# Fitting a nanobody to a Leptospira MORN repeat protein

The starting design is a 125-residue nanobody set against the strands and loops of a MORN repeat protein from Leptospira. All structures and binding changes here are computed, and none has been confirmed by measurement.

Target sequence: MAYENGDRFDGEFFEDIKHGSGIYHYSNGDVFEGEYQFGYKEGPGVYRYANGDQYIGSYSKGKRQGLGKYIYFDGLILDGYWENNHLQGNAKIVNAKGSLVLEGTWKDSRWIGIAPTSSSTNTVEIPNP

Starting nanobody: QVQLVESGGGSVQAGGSLRLSCAASGKFSSIKGVGWFRQAPGKEREGVAALLKRLGAPYYADSVKGRFTVSLDNAKNTVYLQMNSLKPEDTALYYCAAATEYGVRLLNPDNFAYWGQGTQVTVSA

Numbering runs sequentially along each chain, not by an antibody scheme.

The binder's CDR2 lies across a hydrophobic patch: Leu52 meets the target's Ile93 and Val101, Leu55 its Tyr72, Leu76, Leu78 and Ile93, Ala57 its Trp111, and Tyr59 its Leu102 and Ile114. Nearby, the target's Asp74 receives a salt bridge from Arg54, a hydrogen bond from Tyr102 in CDR3, and a contact from Lys32 in CDR1.

Each design is built on, and compared with, the best so far, called the parent.

## CDR3 and the turn of CDR2

With Y102H, predicted binding drops sharply. The binder's Tyr102 hydrogen-bonds to the target's Asp74, rests against Leu76 and makes a backbone hydrogen bond to Asn95. With histidine, no reliable complex emerges. The shorter side chain probably cannot reach the carboxylate while also covering the leucine.

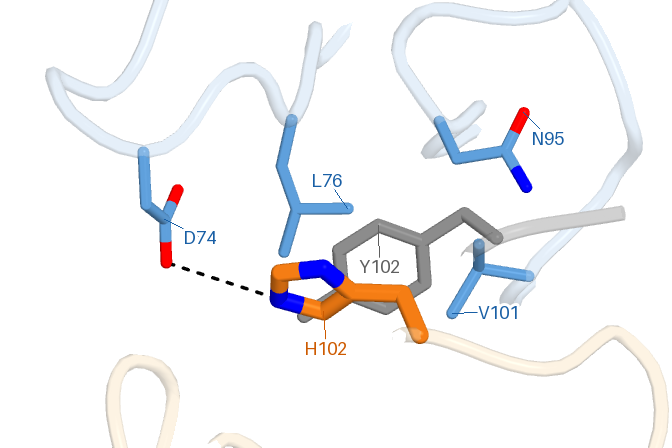
Y102H near the target's Asp74, Leu76, Asn95 and Val101, with the old side chain gray, the new one orange and target residues blue. The close-ups each come from a single predicted structure, whose polar contacts are dashed; the text goes by what most predictions agree on, which may be fewer bonds.

The next design combines K53V and R105G, and is predicted to enhance affinity. Neither Lys53 nor Val53 holds a steady contact with the target. Arg105 has none either, while Gly105 just brushes the target's Leu100 and Val101. The contacts do not explain the gain, and neither substitution can be credited alone. Both carry forward in the new parent.

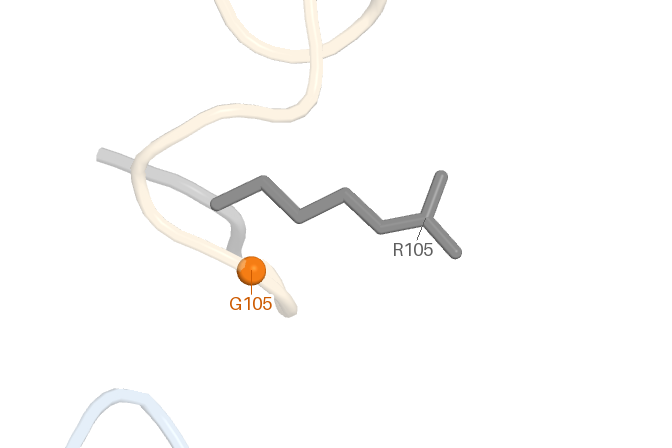
R105G, with no target residue close enough to draw.

G56L likely leaves complex formation about as it is. In this parent, Gly56 only grazes the target's Trp111 and Ser120, whereas leucine settles against Asn122 and Val124. That extra contact seems to be worth little, and the parent stays.

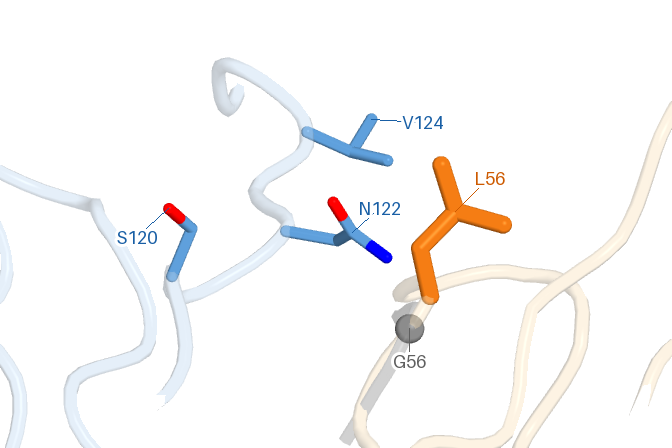
G56L beside the target's Ser120, Asn122 and Val124.

For Y102W, modelled binding is far weaker than the parent's. Tyrosine's links to the target's Asp74, Leu76 and Asn95 give way to a complex that cannot be placed with confidence. Tryptophan is aromatic and can donate a hydrogen bond, but so can histidine. Together they suggest that the site needs tyrosine's particular shape and hydroxyl position.

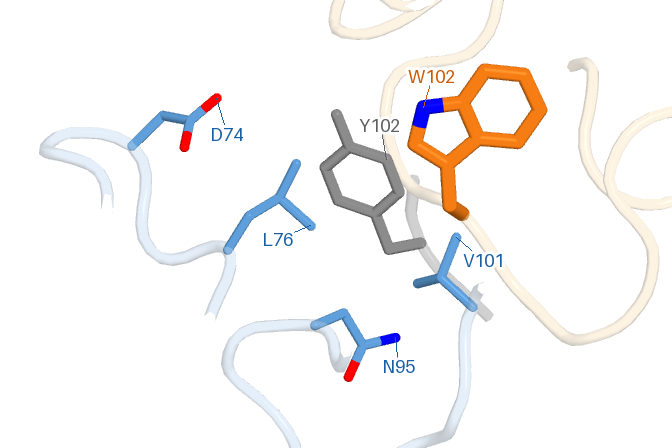
Y102W among the target's Asp74, Leu76, Asn95 and Val101.

## CDR2 across Asp74 and the hydrophobic patch

The R54T design is predicted to bind much more weakly. Arg54 lies against the target's Tyr72 and Phe73 and pairs its charge with Asp74. Threonine keeps the Tyr72 contact and hydrogen-bonds to Asp74, but the binder shifts position. A short, neutral side chain appears to be a poor replacement for the salt bridge.

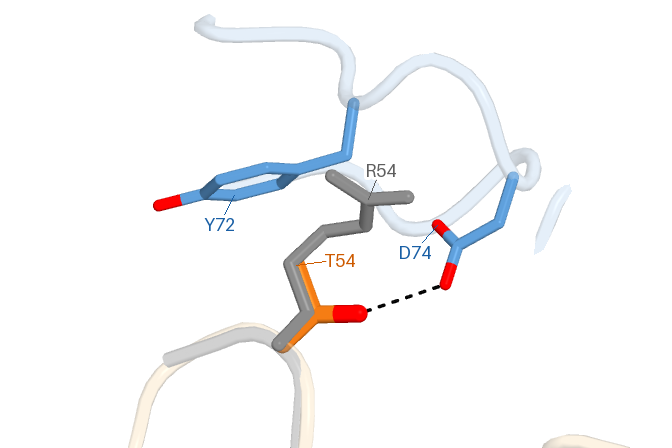
R54T by the target's Tyr72 and Asp74, with the old binder laid onto the new pose.

L52F and Y59T together are expected to lower affinity greatly. Phe52 keeps leucine's contacts with the target's Ile93 and Val101 and adds Leu76, while Thr59 only skims Leu102 and Ile114, where tyrosine sat firmly on Leu102. The binder moves, and Pro58 gains a backbone hydrogen bond to the target's Trp111. However, Arg54 loses its salt bridge and Leu55 leaves the target's Leu78. The broken charge pair may be the main cost, though either substitution could be responsible.

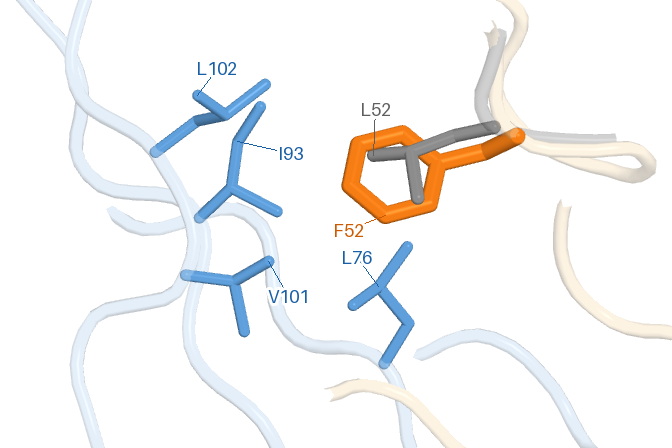
L52F against the target's Leu76, Ile93, Val101 and Leu102, with the old binder laid onto the new pose.

Given R54N and L55F, computed binding falls steeply, and no dependable arrangement is found. Asparagine cannot reproduce Arg54's charge pairing with the target's Asp74. Phenylalanine may also crowd the space Leu55 fills among the target's Tyr72, Leu76, Leu78, Ile93 and Trp106. Since changing Arg54 alone is already costly, this says little about Phe55 itself.

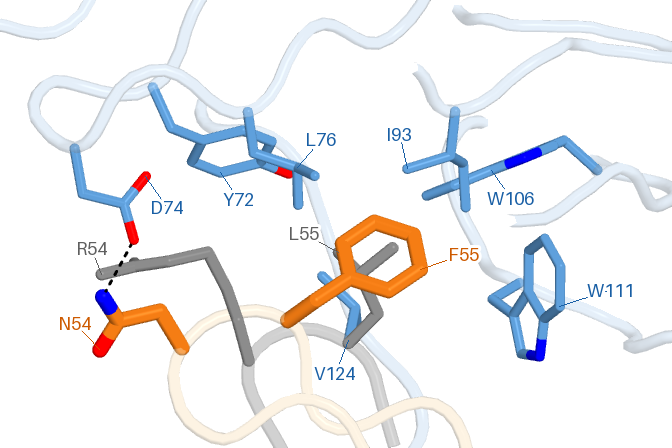
R54N and L55F near the target's Tyr72, Asp74, Leu76, Ile93 and Trp106.

G56E comes out as roughly neutral for predicted affinity. Glycine's faint contacts with the target's Trp111 and Ser120 disappear, and glutamate finds no lasting partner. With both a hydrophobic and a charged side chain tolerated, position 56 looks peripheral. Glycine stays.

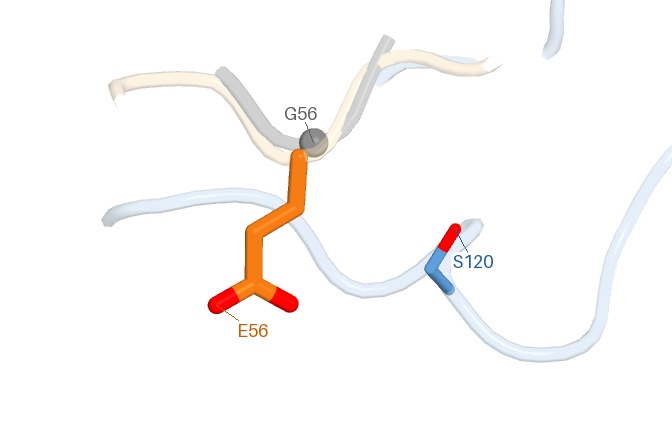
G56E near the target's Ser120.

## Around the target's Leu100, Val101 and Leu102

V104L likely disfavors complex formation. Valine and leucine alike make only glancing contact with the target's Ser99 and Leu100, yet the binder sits differently. The contacts offer no clear reason for the loss.

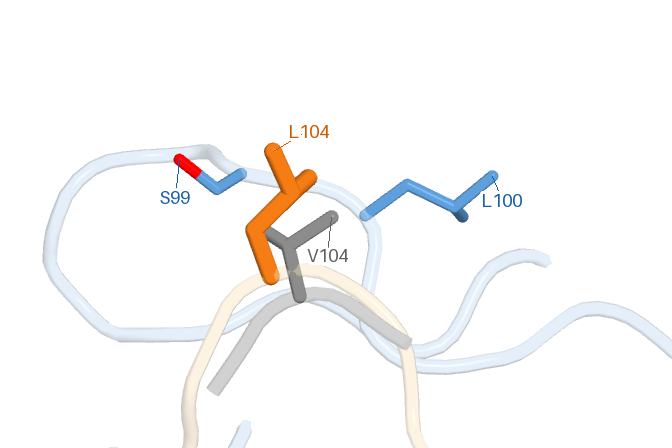
V104L next to the target's Ser99 and Leu100.

With A57Y, modelled binding is much weaker than the parent's. Ala57 touches only the target's Trp111, while tyrosine also reaches Ile93, Leu102, Trp106 and Val124. But the binder is displaced, and Leu55 loses the target's Leu78 and Trp106. The large ring probably wedges in at its neighbor's expense, so a wider reach need not mean a better fit.

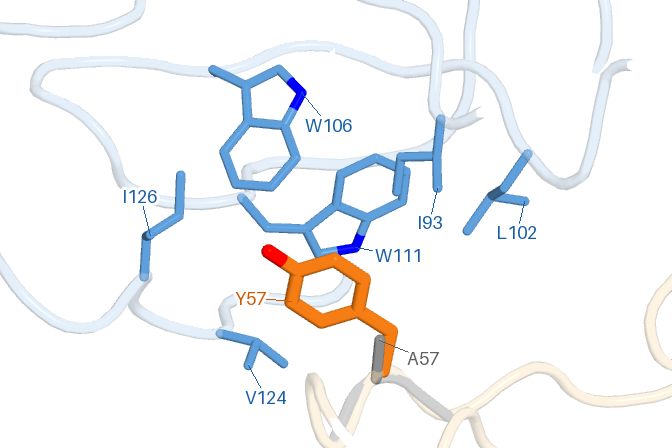
A57Y among the target's Ile93, Leu102, Trp106, Trp111 and Val124, with the old binder laid onto the new pose.

The L106V design is predicted to bind about as well as the parent. The binder's Leu106 lightly touches the target's Val101 and Leu102. Valine sits more snugly against both, and Pro58 gains a backbone hydrogen bond to the target's Trp111. Either aliphatic side chain seems to serve, and leucine is kept.

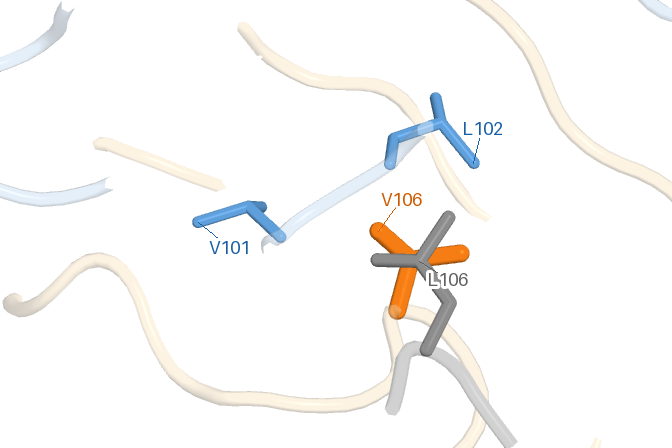
L106V facing the target's Val101 and Leu102.

G33F, in CDR1, is expected to raise affinity. Glycine makes no steady contact, whereas phenylalanine lays its ring on the target's Val101. As the binder resettles, Leu52 trades the target's Val101 for Leu76, and the Gly56 backbone hydrogen-bonds to its Asn122. The ring plausibly fills a vacant spot and lets CDR2 cover more of the hydrophobic patch. This design becomes the parent.

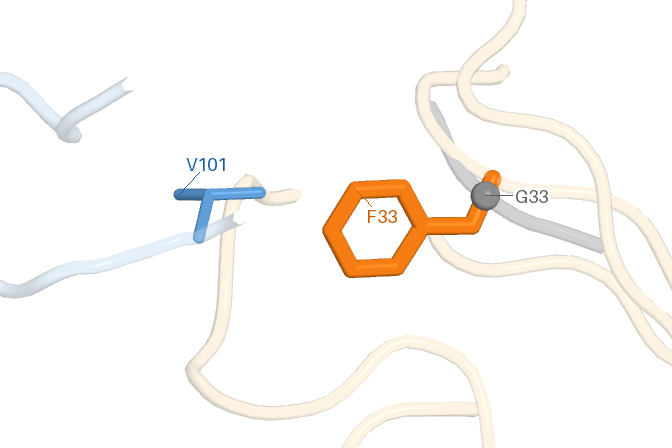
G33F against the target's Val101.

## CDR2 and CDR3 along the target's strands

When R54S is paired with P58V, predicted binding drops heavily, and the model gives no trustworthy placement. In the parent, Arg54 lies along the target's Tyr72 and Leu76 and forms its salt bridge to Asp74, while Pro58 is only marginally in touch with Trp111 and Asn122. Losing proline could loosen the loop, but losing arginine's charge again fits the earlier results.

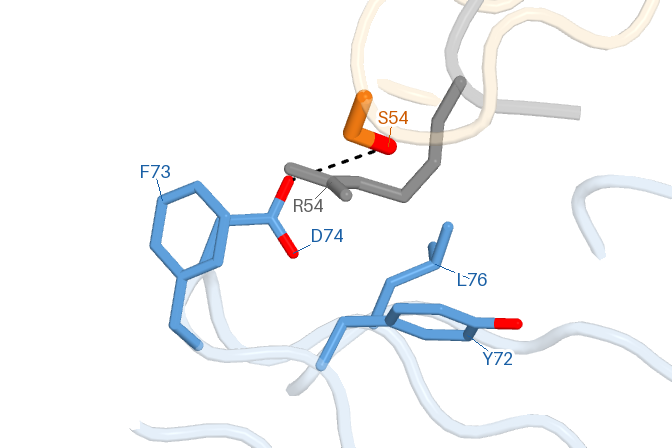
R54S near the target's Tyr72, Phe73, Asp74 and Leu76.

L106F is computed to be strongly affinity-reducing. Leucine just grazes the target's Val101, and phenylalanine presses on Leu102 instead. Meanwhile, the binder's Leu52 loses the target's Leu76 and Ile93, and Gly56 loses its hydrogen bond to Asn122. The smaller valine was tolerated in the previous parent, so the ring's bulk probably pries CDR2 away.

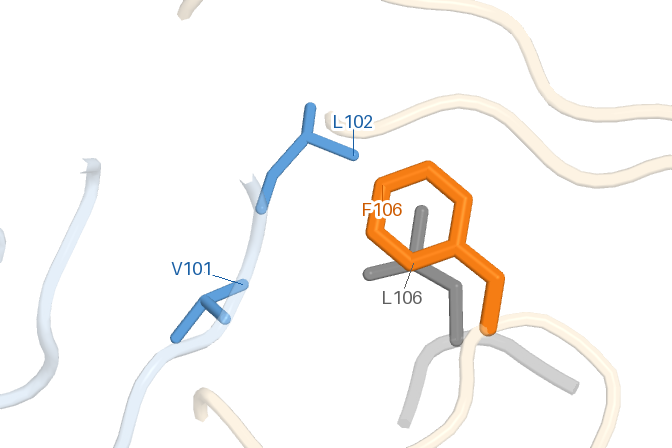
L106F beside the target's Val101 and Leu102.

A57I likely favors complex formation. Isoleucine keeps alanine's contact with the target's Trp111 and adds Leu102. The binder's Arg54 gains packing against the target's Phe73 and Asp74, although Leu55 lets go of Leu78. Unlike tyrosine, isoleucine appears to fill the space while leaving Leu55 against the target's Trp106. The substitution is kept.

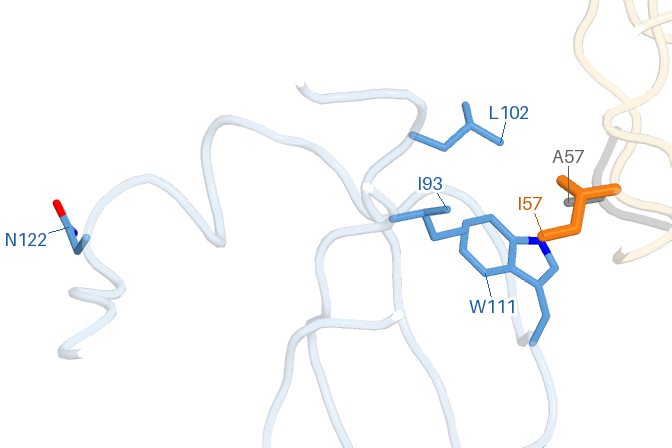
A57I among the target's Ile93, Leu102, Trp111 and Asn122.

## The assembled interface

The best design carries G33F, K53V, A57I and R105G. It is predicted to bind far better than the starting nanobody, with a confidently modelled interface.

Final nanobody: QVQLVESGGGSVQAGGSLRLSCAASGKFSSIKFVGWFRQAPGKEREGVAALLVRLGIPYYADSVKGRFTVSLDNAKNTVYLQMNSLKPEDTALYYCAAATEYGVGLLNPDNFAYWGQGTQVTVSA

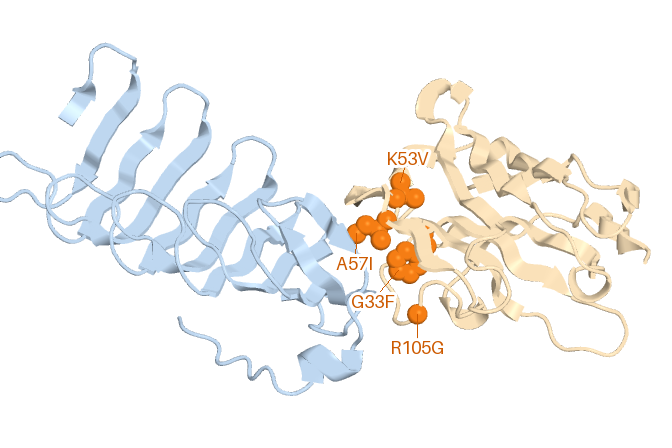
The whole final complex, with the target pale blue, the binder pale orange and side chains that differ from the start as orange spheres.

## What this target wants

The predictions favor meeting the target's Asp74 with arginine at binder position 54 and tyrosine at 102, one supplying a salt bridge and the other a well-placed hydroxyl. Every design that replaces either fares much worse.

Over the hydrophobic patch, they favor nonpolar side chains sized to the available room: phenylalanine at 33 for the target's Val101, isoleucine at 57 for its Leu102 and Trp111, and leucine or valine at 106. The binder's Leu52, Leu55 and Tyr59 complete this surface, though they were only changed in pairs with other positions. Val53 and Gly105 are favored together for unclear reasons, and position 56 accepts both replacements tried.

The changes to avoid, by these predictions, are short neutral residues at 54, other rings at 102, leucine at 104, and bulky aromatics at 57 or 106, which make contacts of their own while disturbing those of CDR2.